Fitting a nanobody loop to the helices of a repeat protein

How do you bind a surface that is neither properly greasy nor properly charged? The target here, a tetratricopeptide repeat protein from an unclassified Streptomyces, presents helices lined with serine, threonine and asparagine, mixed with a tryptophan, some aliphatic side chains and a few charges. A binder has to cover the nonpolar parts without stranding polar groups away from water.

The target sequence: TARNSLASSYRQAGRTREAITIEERVVADRERLLGGEHPHTLTARANLATSYWQAGRTEESIDLLEQVAADTERLLGGDHPSTLTARHNLATSYQQAGRTEESIDL

The starting nanobody: QVQLVESVGGLVQPGDSLRLSCAASGPLSSMNSMAWFRQVPGKEREFVSHITSEGRTSYADSVEGRFTISRDSAKRTVYLQMNTLAPEDTAAYYCAAYRIGPFFGLFWEEYESWGQGTLVTVSS

A model of the two together, with the target as the first chain:
């Protein structure tokens, strides 16, 4: 939570690179401590992906959102709310990048 | 800093309606998705509803059909109309802004700006 608050402050100040660094550590730590299948780990990955989007790192954001959507479907099932949310966010990223046909398939 | 302020909740009877509002001030982008969460003591905040800048909404199963989220961008305000209230709706209700633009999530950790919360009590 302290790391999340610091990352939020950096993001709100426009210091997106510093926020991403913190968020990458959160993902790594949660993978180690909770495992890659834990909902908090999946959430941390989704947060990192959206920070990549904010930083203009569009391909990295989309690639990670694709991984999150695939992982949540495999681990939690296609009807799970986390999977549906991940698909929505992926579709939004495609639309924002001008890749509308890929957005429709979701 | 973004500040979110919820309206005063209240004590109501089963079947009653109540409307909450949440006013935003500070550097909040018009693109931010806004959400309502609620919390019963001893539990994590649970998702109630969200609304994107474009007006797309979704609801937790437990409130769908009874609650309606809406927003007024000119007033920078989000509303939650709660109809057919039941004792299980008793909780502290929080307004929240998603961390980045048009995205949203169901888990409270994905939201960065939070109101102070307002208590809604539905008598049993």
């Amino acid at each position: 939570t302290a790391r999340n608050s610091l990352a939020s402050s950096y993001r709100q100040a426009g210091r997106t690179r510093e926020a991403i660094t913190i968020e990458e550590r959160v993902v790594a730590d949660r993978e180690r401590l909770l495992g890659g299948e834990h909902p908090h780990t999946l959430t941390a990955r989704a947060n990192l992906a959206t920070s990549y989007w904010q930083a203009g790192r569009t391909e990295e954001s989309i690639d990670l959102l694709e991984q999150v959507a695939a992982d949540t479907e495999r681990l939690l099932g296609g009807d799970h709310p986390s999977t549906l949310t991940a698909r929505h966010n992926l579709a939004t990223s495609y639309q924002q990048a001008g890749r509308t046909e890929e957005s429709i398939d979701l | 800093q973004v500040q979110l302020v919820e309206s005063v909740g209240g004590l109501v009877q089963p079947g009653d309606s109540l409307r909450l509002s949440c006013a935003a001030s500070g550097p909040l982008s018009s693109m931010n998705s806004m959400a309502w969460f609620r919390q019963v003591p001893g539990k994590e905040r649970e998702f109630v509803s969200h609304i994107t800048s474009e007006g797309r909404t979704s609801y937790a199963d437990s409130v769908e059909g009874r609650f309606t989220i809406s927003r007024d961008s000119a007033k920078r305000t989000v509303y939650l109309q709660m109809n057919t209230l039941a004792p299980e709706d008793t909780a502290a209700y929080y307004c929240a802004a998603y961390r980045i633009g048009p995205f949203f999530g169901l888990f409270w950790e994905e939201y960065e700006s939070w109101g102070q919360g307002t208590l809604v009590t539905v008598s049993s």

Every structure and binding outcome below is a computer prediction, and none has been measured. Residues are numbered sequentially along each chain, not by an antibody scheme.

The nanobody meets the target through its CDR3 loop, where all the mutations fall. Each mutant is made from the template, meaning the best design so far, and compared with it.

The Gly105→Arg form of the binder is predicted to grip the target far less tightly. The glycine only grazes the target's Thr85, and with arginine the complex has no reliable structure. A long, charged side chain may simply not fit here.

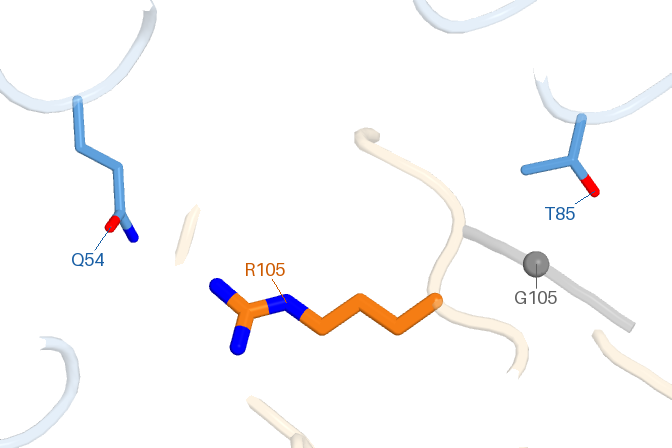
Gly105→Arg near target Gln54 and Thr85, with the old residue in gray, the new one in orange and the target's in blue. Dashes in these pictures mark polar contacts in a single prediction; the discussion ignores those that don't recur across predictions.

In the Gly105→Leu mutant, predicted recognition of the target is far poorer. The light touch on target Thr85 again gives way to an uncertain pose. Since leucine is neutral, the likelier problem in both mutants is bulk, or the loss of glycine's backbone freedom.

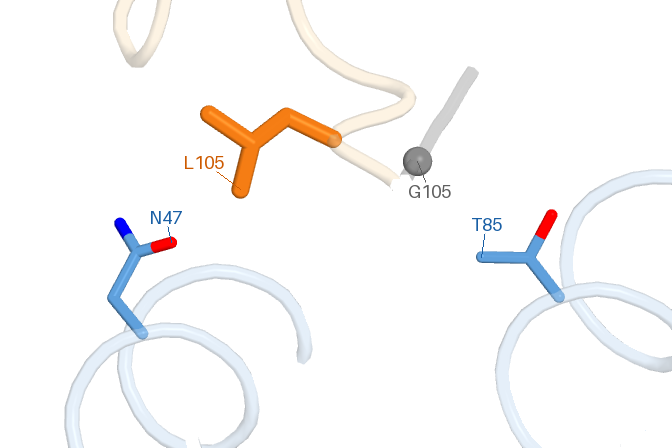
Gly105→Leu with target Asn47 and Thr85.

As a result of Glu109→Phe, computed affinity drops sharply. The glutamate forms a salt bridge with the target's Arg30, which a phenyl ring cannot do. That may be the cost, though the mutant cannot be placed well enough to tell.

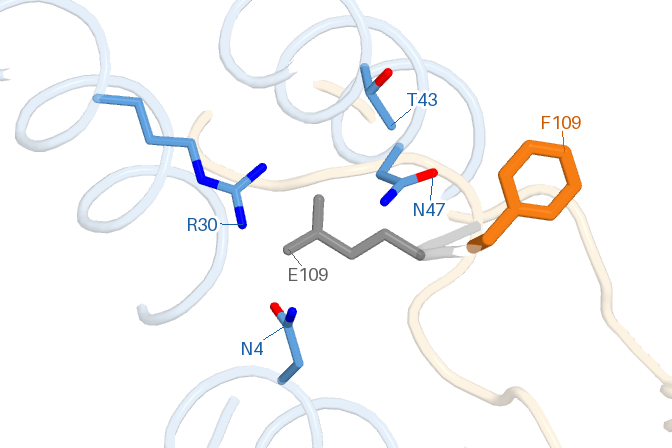
Glu109→Phe laid onto the template's pose, with target Arg30, Thr43 and Asn47.

The Glu112→Leu form is expected to hold the target less tightly. Glu112 rests against the target's Ser8 and pairs with its Arg11. Leucine's contacts are unresolved, but it has no charge to offer that arginine.

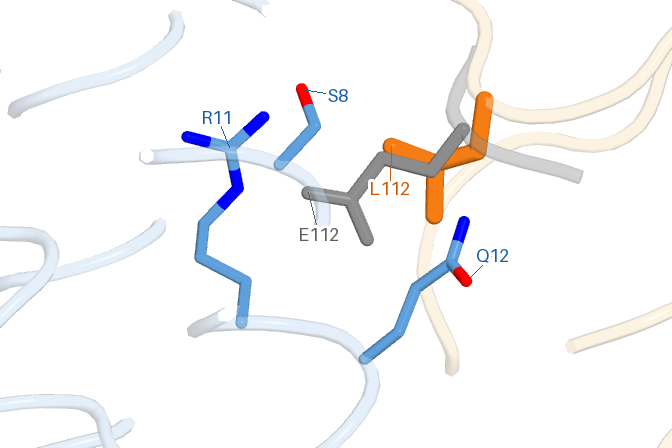
Glu112→Leu with target Ser8, Arg11 and Gln12.

In the Ser113→Asp mutant, modelled recognition is better, and this becomes the template. Neither residue makes a lasting target contact, so the effect looks indirect. The binder's Leu106 leaves target Pro81 to lie against Thr85 and form a backbone hydrogen bond with Ser82. The binder's Arg99 gains packing against target Thr50, while target Arg11 loses its hydrogen bond to the Arg99 backbone and its contact with binder Ile100. The loop seems to reseat, though the contacts do not show why.

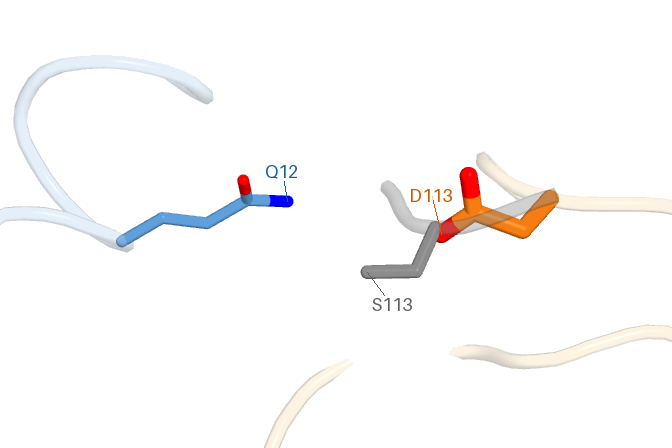
Ser113→Asp with target Gln12.

With Arg99→Asp, predicted affinity falls steeply, leaving no dependable pose. Arg99 sits close to the target's Arg11, a like charge, but it also packs against that residue and Thr50 and hydrogen bonds to Asn47. Aspartate is probably too short to keep these contacts, and its side chain cannot donate hydrogen bonds.

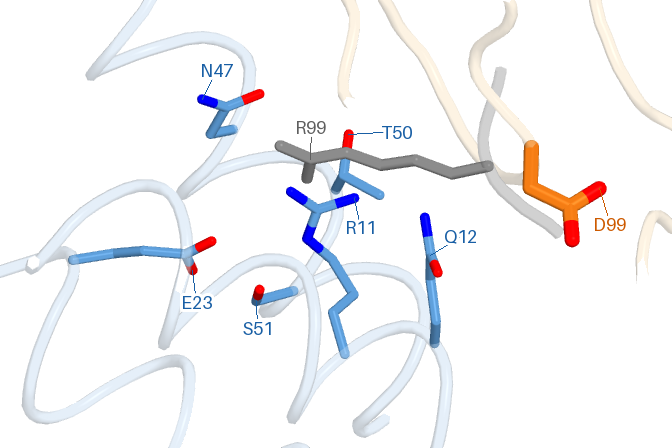
Arg99→Asp with target Arg11, Glu23, Asn47 and Thr50.

The Pro102→Ala form has a much weaker predicted grip. Proline nestles against the target's Trp53, Thr92 and Gln96, whereas the mutant finds no clear seat. Alanine offers less surface and likely loosens the loop.

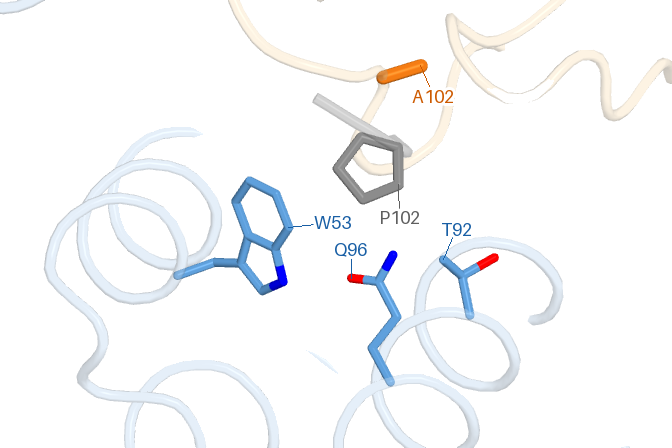
Pro102→Ala laid onto the template's pose, with target Trp53, Thr92 and Gln96.

In the Phe103→Leu mutant, computed recognition is far poorer and the binding geometry is uncertain. The phenyl ring lies among the target's Trp53, Leu65, Asn89, Thr92 and Ser93. Leucine is also hydrophobic, which suggests that the ring's size and flatness matter.

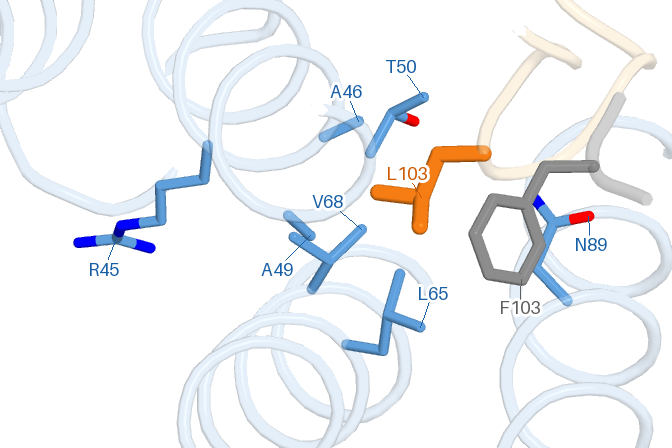
Phe103→Leu laid onto the template's pose, with target Thr50, Leu65 and Asn89.

As a result of Pro102→Ser, expected affinity decreases greatly. No trustworthy contacts replace proline's packing around target Trp53. A hydroxyl might seem to suit the target's nearby Thr92 and Gln96, but it apparently cannot make up for the rigid ring.

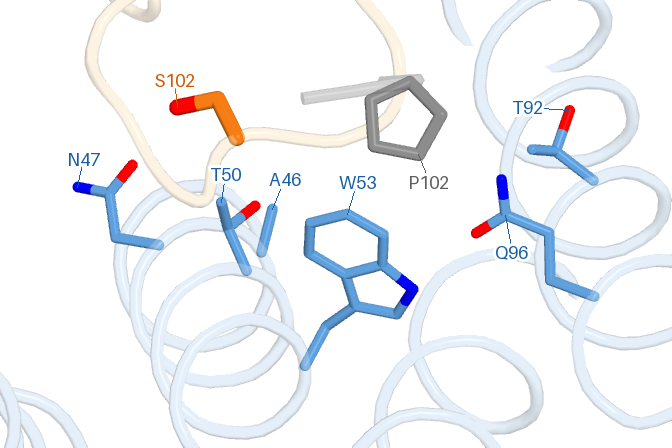
Pro102→Ser laid onto the template's pose, with target Trp53, Thr92 and Gln96.

The Phe103→Val form is predicted to bind far more loosely, with no settled orientation. Valine is smaller than leucine and presumably cannot span the space between the target's Trp53 and Leu65 as phenylalanine does.

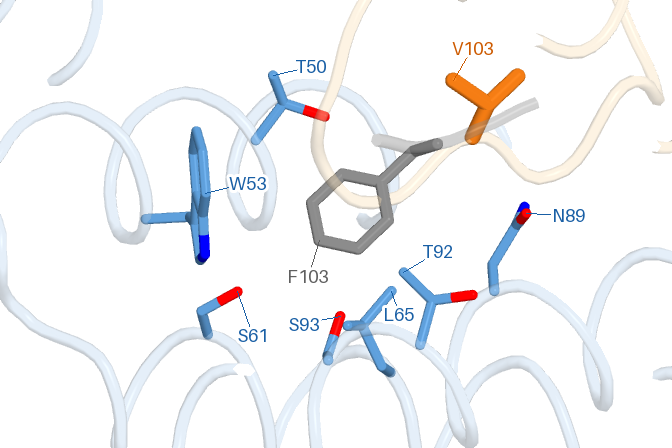
Phe103→Val with target Trp53, Leu65, Asn89 and Thr92.

In the Tyr98→Ile mutant, modelled recognition is much poorer. The tyrosine only brushes the target's Thr50 and the mutant's placement is unclear, so contacts do not explain a loss this large. Perhaps the ring supports the loop's own shape.

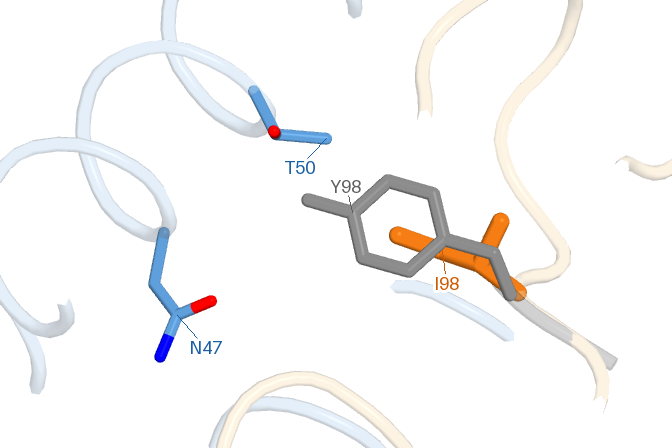
Tyr98→Ile with target Asn47 and Thr50.

With Glu112→Asp, computed affinity decreases. Aspartate keeps the hydrogen bond to target Ser8 and the salt bridge to Arg11, and even adds packing on Ser8 and a backbone hydrogen bond to Gln12. Elsewhere, binder Leu106 trades target Ser82 and Ala86 for Pro81, binder Phe107 leaves target Leu76, and binder Glu109 regains its bridge to target Arg30. Reaching the same partners with a shorter side chain may tug the loop out of place.

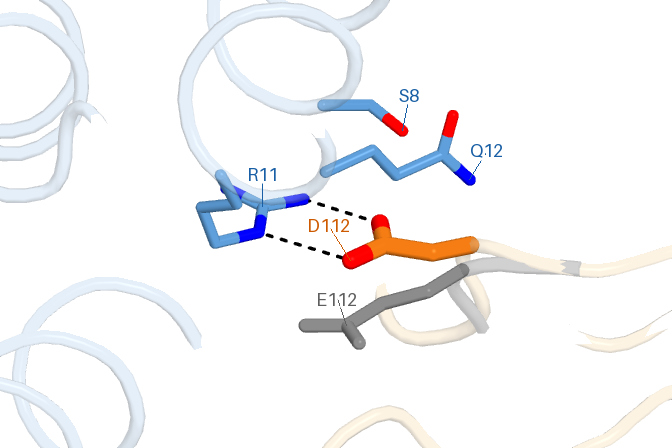
Glu112→Asp with target Ser8, Arg11 and Gln12, the template laid onto the mutant's pose.

The Phe103→Asn form is expected to grip far less tightly, and no convincing complex emerges. A small amide is probably a poor substitute for a ring lying against the target's nonpolar Trp53 and Leu65.

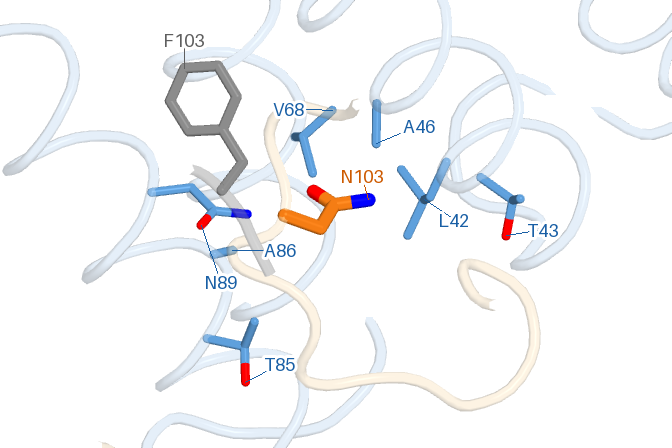
Phe103→Asn laid onto the template's pose, with target Ala46, Val68, Thr85 and Asn89.

In the Pro102→Phe mutant, predicted recognition is far poorer. An aromatic ring could in principle stack on target Trp53, where proline sat, but no firm pose appears. With small, polar and large replacements all losing, proline's constraint on the backbone is a plausible common factor.

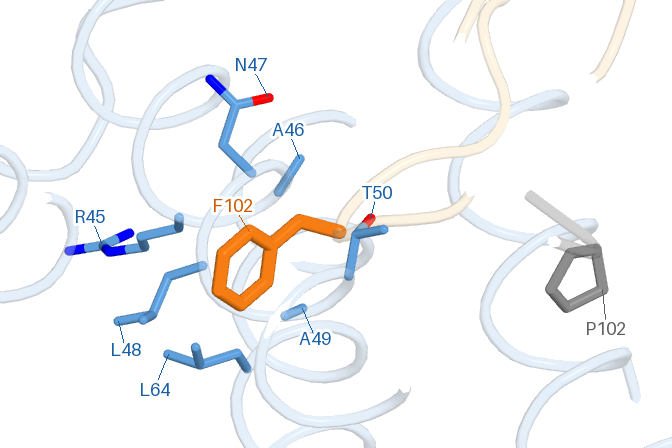
Pro102→Phe laid onto the template's pose, with target Ala46, Asn47 and Thr50.

As a result of Leu106→Ile, computed affinity increases greatly, and this mutant becomes the template. Isoleucine keeps the backbone hydrogen bond to the target's Ser82 and the packing against Thr85 and Ala86, while adding packing against Val68 and Ser82. The two side chains are isomers, so branching closer to the backbone seems to fit this patch better. Other shifts may help: binder Arg99 gains a hydrogen bond to target Gln54, and binder Phe107 and Glu110 both reach target Ala46, although Phe107 gives up target Leu76.

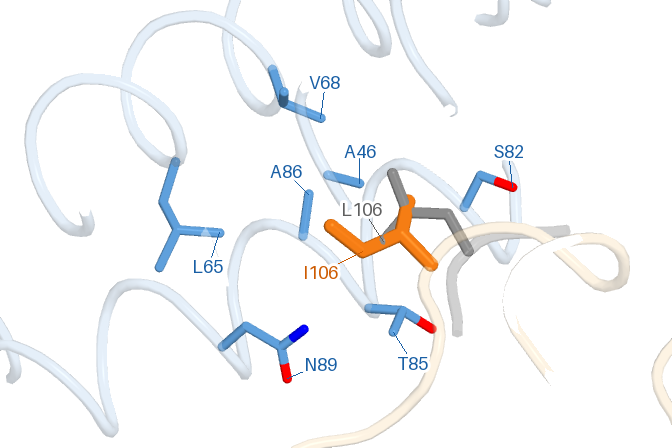
Leu106→Ile with target Val68, Ser82, Thr85 and Ala86.

The Phe104→Ser form has a far weaker modelled grip. The backbone hydrogen bond to target Asn89 survives, but the ring's packing against Thr85 and His88 goes. The binder's Tyr98 and Arg99 also stop packing against target Thr50. New contacts, including a hydrogen bond from binder Arg56 to target His88, apparently do not compensate.

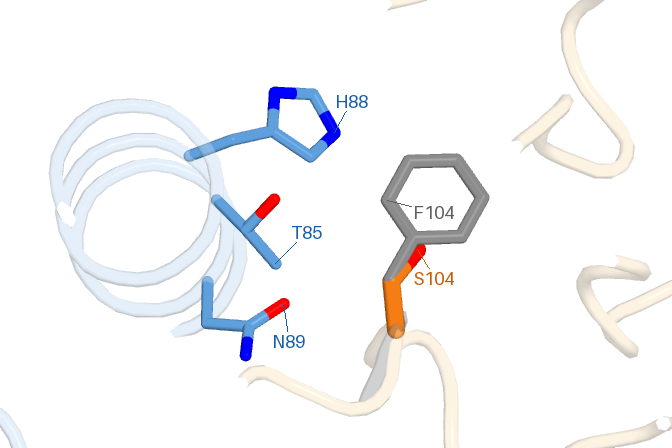
Phe104→Ser with target Thr85, His88 and Asn89.

In the Ile106→Asp mutant, expected recognition is far poorer, with no well-defined complex. Isoleucine sits against the target's Val68 and Ala86, where a carboxylate would likely shed water without finding a countercharge.

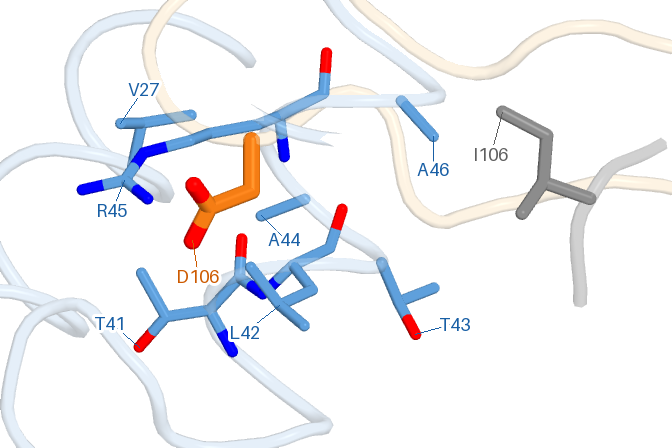
Ile106→Asp laid onto the template's pose, with target Leu42, Thr43 and Ala46.

With Phe104→Thr, predicted affinity falls a long way. Like serine, threonine keeps the backbone bond to target Asn89 and loses the packing against Thr85 and His88. Binder Pro102 gains contact with target Trp53 and Gln96, while the framework's Phe47 leaves target Pro81. One extra methyl group seems no replacement for a ring.

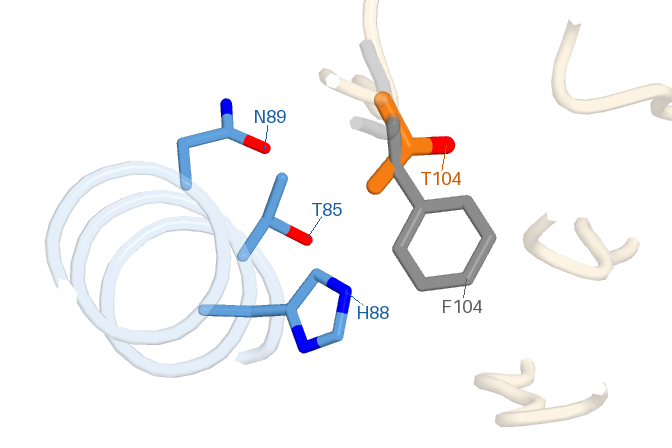
Phe104→Thr with target Thr85, His88 and Asn89.

The Phe107→Leu form is computed to hold the target far less tightly. Phenylalanine touches the target's Leu42, Thr43, Ala46, Thr72 and Ser82. The mutant's position is in doubt, but leucine is probably too small to bridge that spread of residues.

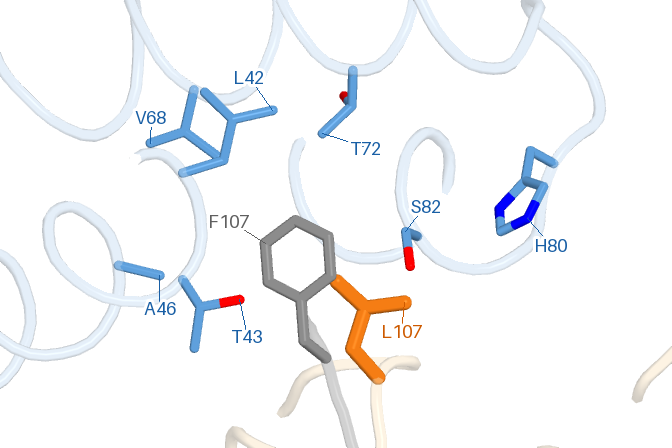
Phe107→Leu laid onto the template's pose, with target Leu42, Thr43, Ala46, Thr72 and Ser82.

The best design carries Ser113→Asp and Leu106→Ile. It is predicted to bind far better than the starting nanobody, and its interface is modelled with confidence.

Its sequence: QVQLVESVGGLVQPGDSLRLSCAASGPLSSMNSMAWFRQVPGKEREFVSHITSEGRTSYADSVEGRFTISRDSAKRTVYLQMNTLAPEDTAAYYCAAYRIGPFFGIFWEEYEDWGQGTLVTVSS

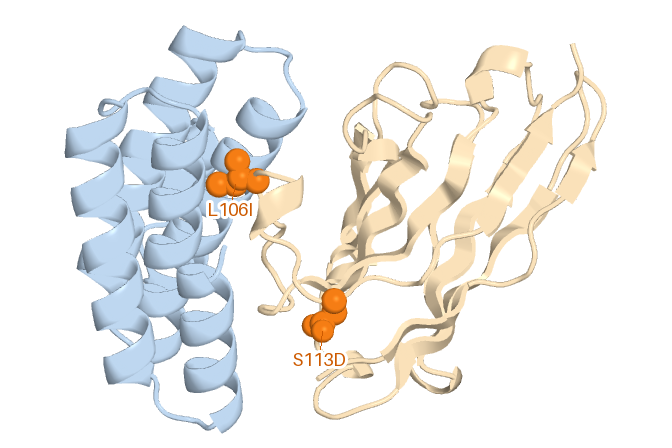
The final complex, with the target in pale blue, the binder in pale orange, and the binder's Ile106 and Asp113 side chains as orange spheres.

For this target, the predictions favor a closely fitted hydrophobic core in CDR3. The binder's Phe103 lies against target Trp53, its Phe104 against target Thr85 and His88, and its Phe107 across the patch around target Leu42 and Ala46. Every smaller replacement tried for these rings is costly. Binder position 106 prefers a nonpolar side chain of the right shape, with isoleucine reaching target Val68. Pro102, Gly105 and Tyr98 of the binder are best kept, probably because they shape the loop.

Around that core, the predictions favor long charged side chains on the binder: Arg99 to hydrogen bond with target Asn47, Ser51 and Gln54, and Glu112 to pair with target Arg11. They also prefer aspartate to serine at binder position 113 and glutamate to phenylalanine at 109, though neither has a steady partner in the final complex. They argue against shrinking the rings, replacing the proline, adding bulk at the glycine, shortening the long charged residues or putting a charge into the nonpolar patch.